Designing a minibinder against a MarR-type helix-turn-helix protein

The target is an HTH marR-type domain-containing protein from the Terrabacteria group, or possibly one domain of it: MSTIVSGVSTLHGALRAAERCWLRHLDAALCARQLSADQWAMLSNLSDDSGITMTDLATRAQLPPSSATRHADFLADRGLIFRIAAAEDRRRILIGLSDLGVALVHSVRAEESRMEEELRKRIGAERHADLLRLLEQVVEAPALG

The starting binder has 66 residues: GPVTEEEVLKLMVGAFVRLGWLDPNSPDYEKDAEFVVAQIREWLSKFTPEQRQRAMDRLAKLARQA

The two are predicted to dock like this:
């Protein structure tokens, strides 16, 4: 009886419970790969085929510059990213995914796809599509936007 | 054929010039270009020959798009 979990009776409560469940699975996949959520935010904002400046990456990942630098050090030490600076002042740094980084990002995204497919199997493809459509309508509702 | 290390290094320096991060007219240009080159060589040195070729292919692709 899925409706008995946590006693959810409102949309806000149901969304929070569902998100918490999803994040537990995502966090497990990240933990198995020795990644924090902040490190994933950085990796997931890097393209397979192009680089980005350190400043732009920090902005996209919504991280303070000092935090982004620490995480970039960790990711570079693991060989997941490369960083190439124009000068020792570290202001003009090009960052991109290494081959190992691409593989790691793809493996997490494959796990997310498995999670989505498992949900689709559980509730049915039509209901899954309906759920997504209804949630879009909720986001677009004037009382909520 | 496959991109060579020398070609990758030239492409990356060229990309940094196009980004405005290296200035060929600067009296420090050769020192700054060597700094870029040294970082790439050090990074590539961490890989097996097969891994190194894939890393070089990625860098060349990135440099051409910059």
């Amino acid at each position: 009886m899925s409706t008995i979990v946590s006693g959810v009776s409102t949309l806000h409560g149901a969304l929070r419970a569902a998100e918490r469940c999803w994040l537990r699975h995502l966090d497990a996949a990240l933990c198995a790969r020795q990644l924090s959520a902040d490190q994933w935010a950085m990796l997931s904002n890097l393209s397979d085929d192009s680089g980005i400046t350190m400043t732009d990456l920090a902005t996209r990942a919504q991280l303070p510059p000092s935090s982004a630098t620490r995480h970039a050090d960790f990711l570079a030490d693991r060989g997941l990213i490369f960083r190439i600076a124009a000068a020792e002042d570290r202001r003009r740094i090009l960052i991109g995914l290494s081959d190992l980084g691409v593989a790691l990002v793809h493996s997490v995204r494959a796990e997310e796809s498995r999670m989505e497919e498992e949900l689709r199997k559980r509730i049915g493809a039509e209901r899954h599509a309906d759920l997504l459509r209804l949630l879009e309508q909720v986001v677009e509702a004037p009382a909520l936007g | 054929g496959p991109v060579t290390e020398e070609e990758v290094l030239k492409l990356m320096v060229g990309a940094f010039v196009r980004l405005g991060w290296l200035d060929p007219n600067s009296p420090d240009y050769e020192k700054d270009a060597e700094f870029v080159v040294a970082q790439i060589r050090e990074w590539l040195s961490k890989f097996t020959p097969e891994q190194r070729q894939r890393a070089m292919d990625r860098l060349a692709k990135l440099a051409r798009q910059a």

The site centres on target strands bearing hydrophobic Phe82, Ile84 and Leu94, bordered by loops around Asp49 and Ala86 and a helix carrying Asp99. Every gain, loss or lack of change described here, like every structure, is computed rather than measured. Each mutant makes one swap in the best binder so far, the incumbent, and is compared with it.

What does F35R do in the binder's second helix? It is predicted to be deleterious. Phe35 lies against the target from Ala85 to Glu88, whereas arginine makes only a hydrogen bond to the Ala86 backbone. That bond probably cannot repay the loss of the ring's broad contact.

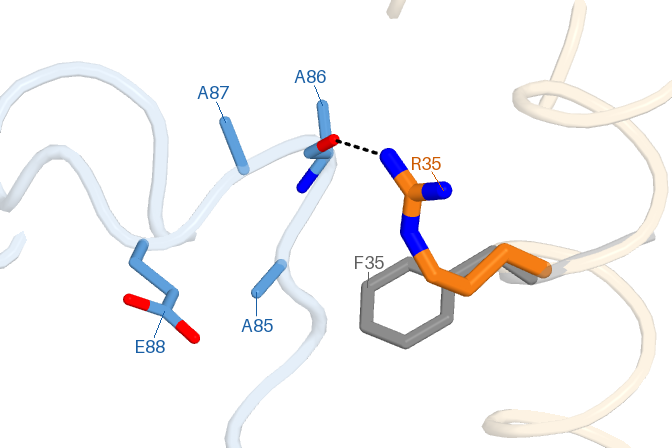
F35R is shown with the old side chain in gray, the new in orange, and target Ala85 to Glu88 in blue. Dashes in these pictures mark polar contacts in a single prediction; the text follows the consensus of the predictions, so the two can differ.

How does R58A fare in the third helix? Predicted binding is greatly reduced. Arg58 hydrogen-bonds to the backbone of target Asp48 and Leu97 and rests against Ser98 and Asp99. With alanine the binder cannot be placed reliably, which suggests that the arginine is an anchor.

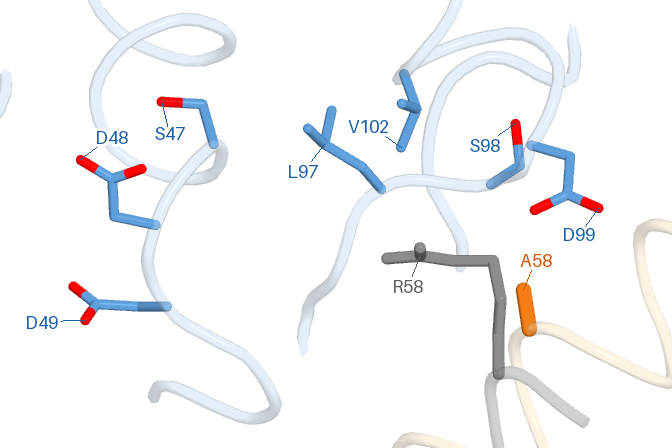
R58A is shown near target Asp48, Leu97, Ser98 and Asp99.

What if Q39N shortens an amide side chain in the second helix? The modelled interaction gets weaker. Asparagine retains glutamine's hydrogen bond to the backbone of target Ala85 but loses the packing against that residue. Although binder Val36 and Trp43 gain contacts, reach seems to matter here.

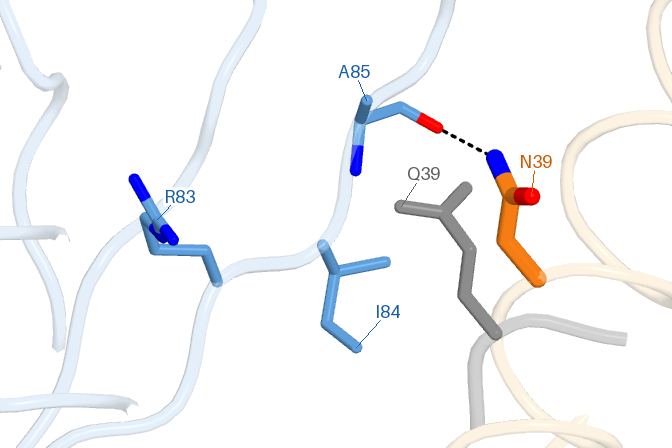
Target Arg83, Ile84 and Ala85 appear beside Q39N.

Does L19K, in the first helix, make a difference? It comes out ahead in the prediction and becomes the incumbent. Neither leucine nor lysine touches the target consistently, so the contacts do not explain the gain.

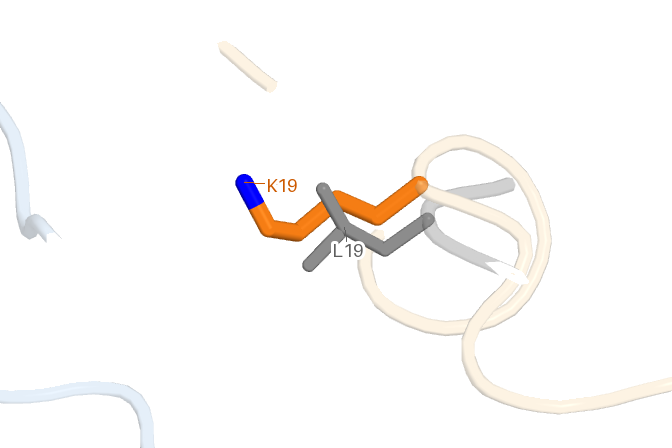
L19K is shown with no target residue close enough to draw.

With Lys19 carried forward, what does Q39S do? It is predicted to be strongly deleterious. In this incumbent Gln39 lies along target Ile84 and Ala85 and bonds to the latter's backbone. Serine, apparently too short, only grazes them, and the salt bridge from binder Arg54 to target Asp99 also disappears.

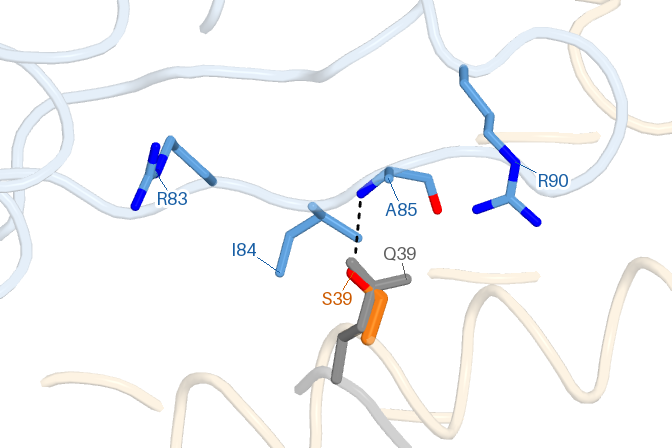
Q39S is drawn with target Arg83, Ile84, Ala85 and Arg90.

What about Q65S, near the end of the third helix? Predicted binding is essentially unchanged, and the incumbent stays. Both side chains merely brush the target loop at Asp49 and Ser50, with serine also grazing Gly51. A new contact between binder Met12 and target Ile84 brings no evident advantage.

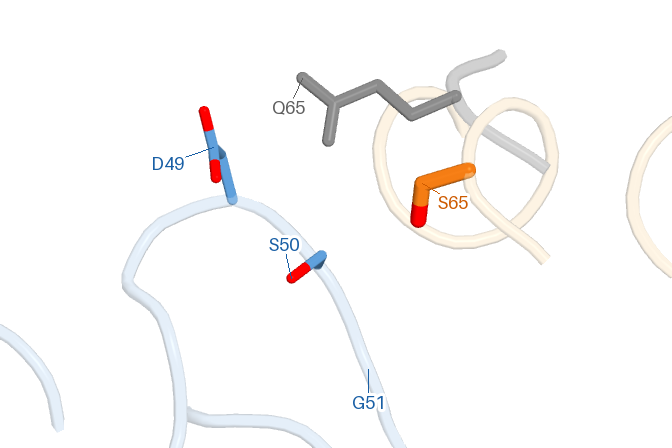
Q65S sits beside target Asp49, Ser50 and Gly51.

What happens when K61R exchanges one positive charge for another in the third helix? The swap is predicted to be neutral and is not kept. Lys61 forms a salt bridge with target Asp49, while arginine finds no lasting partner, so that bridge may contribute little.

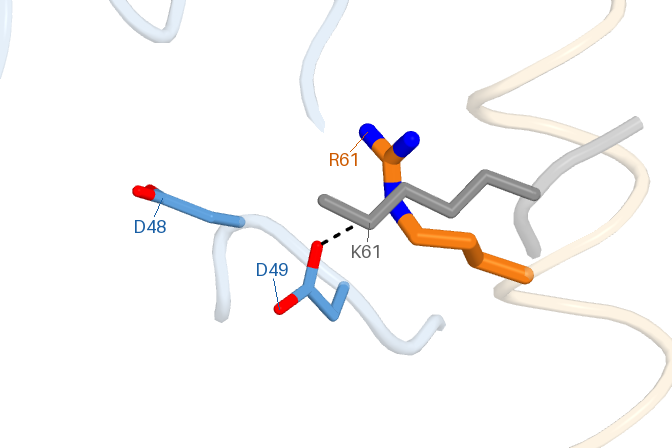
K61R is shown with target Asp48 and Asp49.

And L62K, one residue along? This mutant comes out behind in the prediction. Leu62 touches target Ser50 and Phe82. Lysine keeps these contacts, reaches Leu94 and hydrogen-bonds to the backbone of Ser50 and Ile95. However, binder Arg58 loses its bond to target Asp48, and binder Lys61 its salt bridge. Those losses, and the cost of a charge among hydrophobic residues, may outweigh the new bonds.

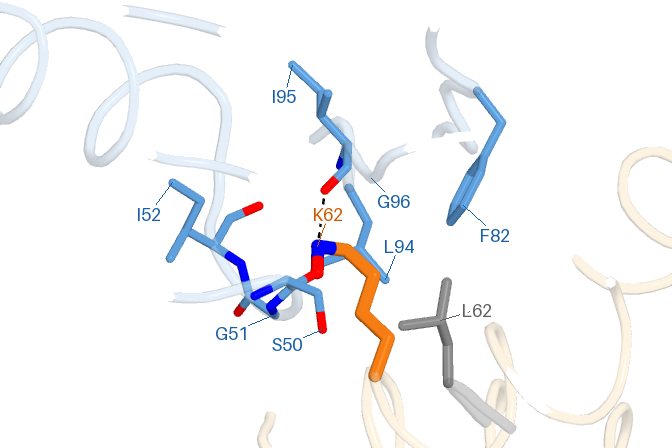
L62K appears among target Ser50, Phe82, Leu94 and Ile95.

How does Q39N behave now that the binder carries Lys19? The modelled interaction gets much weaker. The hydrogen bond to target Ala85 again survives, but the packing against Ile84 and Ala85 is gone. Together with the serine result, this suggests that glutamine's length matters beyond its ability to bond.

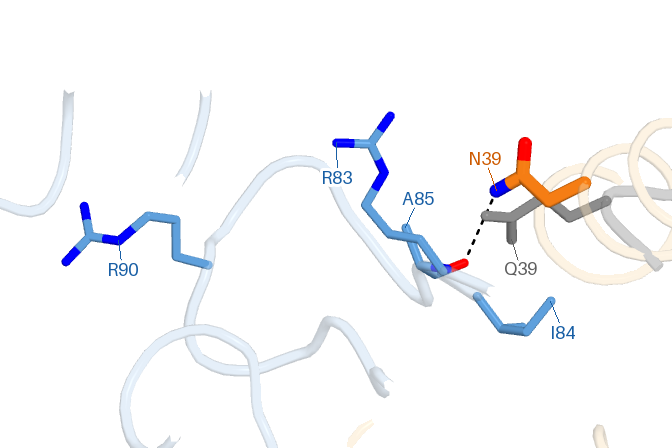
Q39N is drawn beside target Arg83, Ile84, Ala85 and Arg90.

What follows when R58F puts an aromatic ring in the third helix? Predicted binding is sharply reduced. Phenylalanine meets target Phe82 and Leu97, but its ring cannot donate arginine's hydrogen bonds to the backbone of Asp48 and Leu97, a likely reason for the drop. Binder Lys61 also lets go of target Asp49.

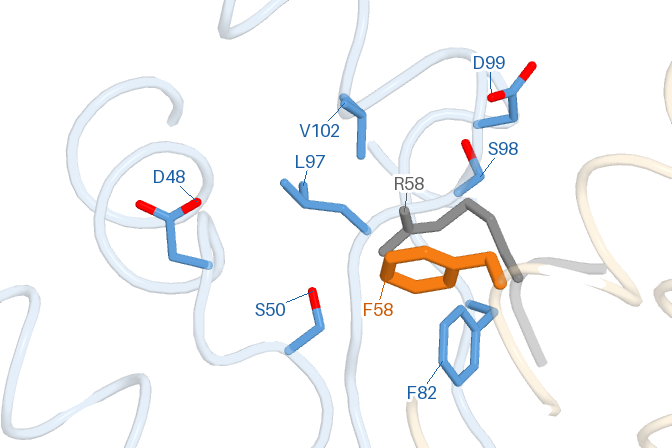
Target Asp48, Phe82, Leu97 and Asp99 are shown around R58F.

Does Q65H change anything? It is predicted to be neutral, so Gln65 remains. Histidine settles against target Ser50, which glutamine only skims, and binder Met12 again meets target Ile84. This peripheral position appears tolerant of different polar side chains.

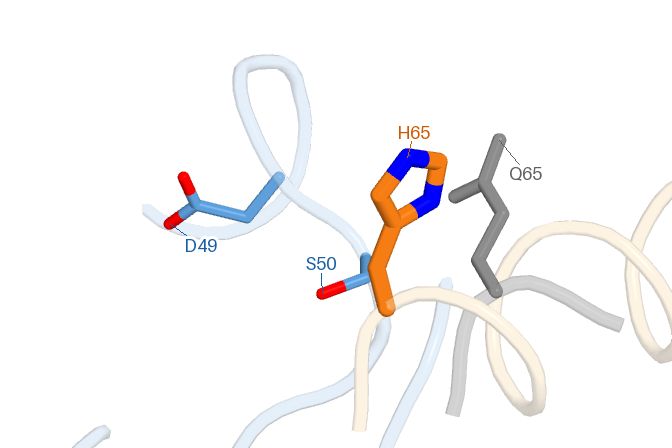
Q65H lies next to target Asp49 and Ser50.

What does W43N do in the second helix? Predicted binding is improved, making this mutant the incumbent. Trp43 touches target Phe82 and Ser98. The smaller asparagine keeps the Phe82 contact and adds a hydrogen bond to the backbone of target Arg83. Nearby, binder Lys46 forms a salt bridge with target Asp77, and binder Phe47 reaches target Gly79 and Phe82. Removing the bulky ring plausibly lets these neighbours approach, while the amide suits the strand's polar backbone.

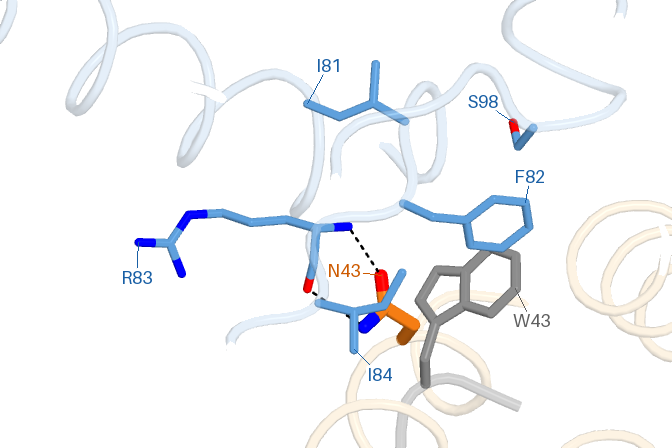
W43N is shown with target Phe82, Arg83 and Ser98.

With Lys19 and Asn43 both in place, how does L62F fare? It falls far behind in the prediction. Leucine contacts target Ser50, Phe82 and Gly96, whereas phenylalanine lies against Ser50, Gly51 and Leu94. Despite gains elsewhere, binder Asn43, Lys46 and Phe47 lose touch with target Phe82, Asp77 and Gly79, respectively. The larger ring may shift how the binder sits.

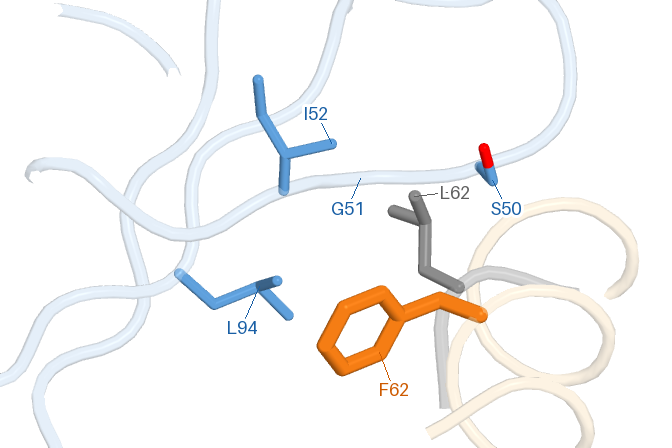
L62F appears near target Ser50, Gly51 and Leu94, with the old binder laid onto the new pose.

What comes of W21L, in the loop after the first helix? The modelled interaction becomes much weaker. Trp21 spans target Thr53, Ala86, Arg92, Ile93 and Leu94. Leucine misses Ala86 and Ile93, and binder Asn43 and Lys46 lose their target contacts. New links to target Arg92, from the Leu21 backbone and binder Asp32, apparently cannot replace the broad indole ring.

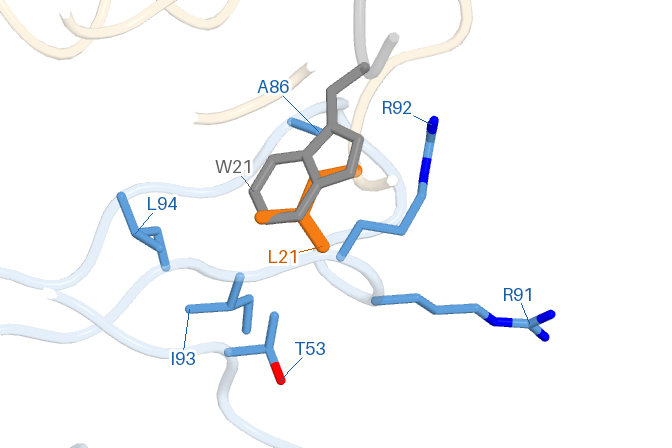
W21L is drawn among target Thr53, Ala86, Arg92, Ile93 and Leu94.

How does the binder respond to L59S in its third helix? The swap is predicted to be highly deleterious. Leu59 rests against target Phe82, and with serine no dependable bound arrangement emerges. A small polar group probably leaves a gap in the hydrophobic contact, and might also loosen the binder's own fold.

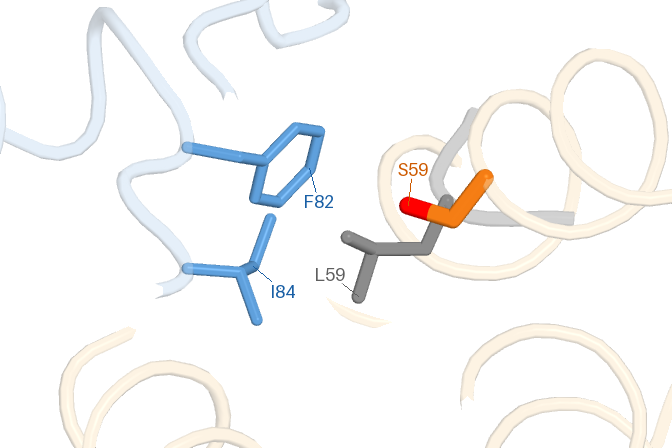
L59S is shown near target Phe82 and Ile84, with the mutant laid onto the earlier design's pose.

Where does F16I, in the first helix, leave the design? Predicted binding is reduced. Phe16 covers target Ile84, Ala85, Ala86 and Leu94, while isoleucine makes only glancing contact with Ala86. Binder Gln39 also loses touch with target Ile84. Hydrophobicity without the ring's reach seems insufficient.

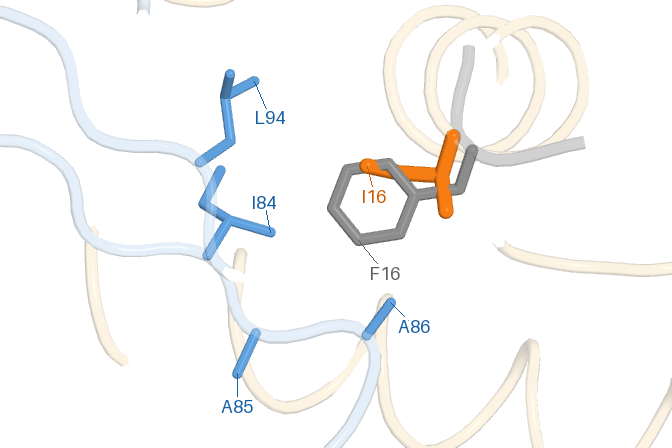
Target Ile84, Ala85, Ala86 and Leu94 are drawn around F16I.

What is the effect of R58L? The mutant comes out far behind in the prediction. Leucine still touches target Ser98 and Asp99, but gives up Phe82 and the backbone bonds to Asp48 and Leu97. Binder Asn43 and Lys46 lose their polar links too, although Leu62 and Gln65 gain contacts. Alanine, phenylalanine and leucine all lack arginine's hydrogen-bonding tip, the likeliest shared cause of their results.

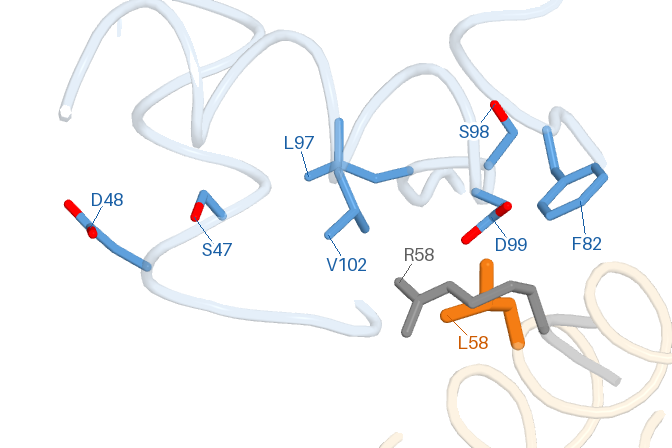
R58L appears with target Asp48, Phe82, Leu97, Ser98 and Asp99.

What does I40W bring to the second helix? The modelled interaction gets far weaker. Ile40 fits against target Ile84, whereas the tryptophan mutant cannot be positioned with any certainty. The large ring may simply have no room.

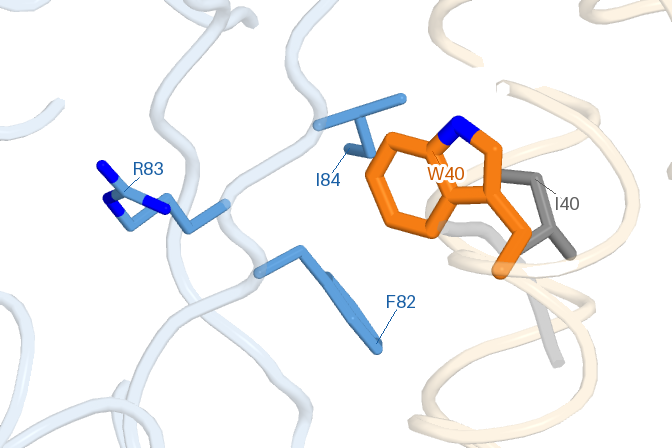
I40W is shown by target Phe82, Arg83 and Ile84, with the mutant laid onto the earlier design's pose.

The best design overall is L19K/W43N, which comes out far ahead of the start in the prediction and has a confidently modelled interface: GPVTEEEVLKLMVGAFVRKGWLDPNSPDYEKDAEFVVAQIRENLSKFTPEQRQRAMDRLAKLARQA

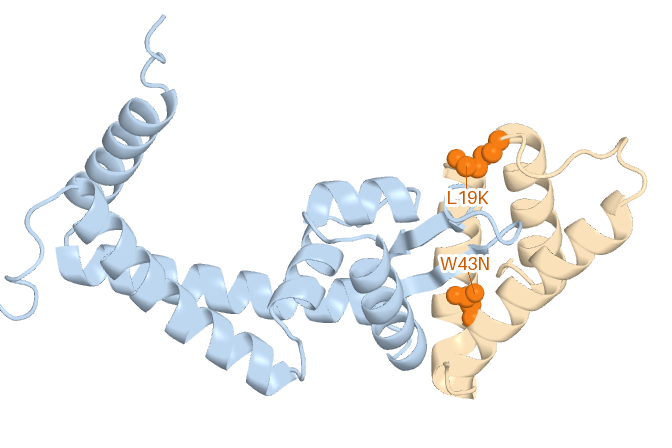
The whole final complex shows the target in pale blue, the binder in pale orange and the L19K/W43N side chains as orange spheres.

Against this target, the predictions favor well-fitted hydrophobic cover for the strands and adjoining loop. On the binder, that means aromatic rings at Phe16, Trp21 and Phe35, and medium-sized aliphatic side chains at Ile40, Leu59 and Leu62. They also favor polar groups that reach the target's backbone: Arg58 for target Asp48 and Leu97, and Asn43 for target Arg83. Binder Gln39 seems valuable for its packing, which persists in the final model even though its hydrogen bond does not. Lys19 is favored for reasons the contacts leave open, and positions 61 and 65 tolerate the polar swaps tried.

The changes to avoid in the binder, according to the predictions, are replacing Arg58 with a nonpolar residue, shrinking positions 16, 21, 39 or 59, enlarging 40 or 62 to an aromatic ring, and placing a positive charge at 35 or 62.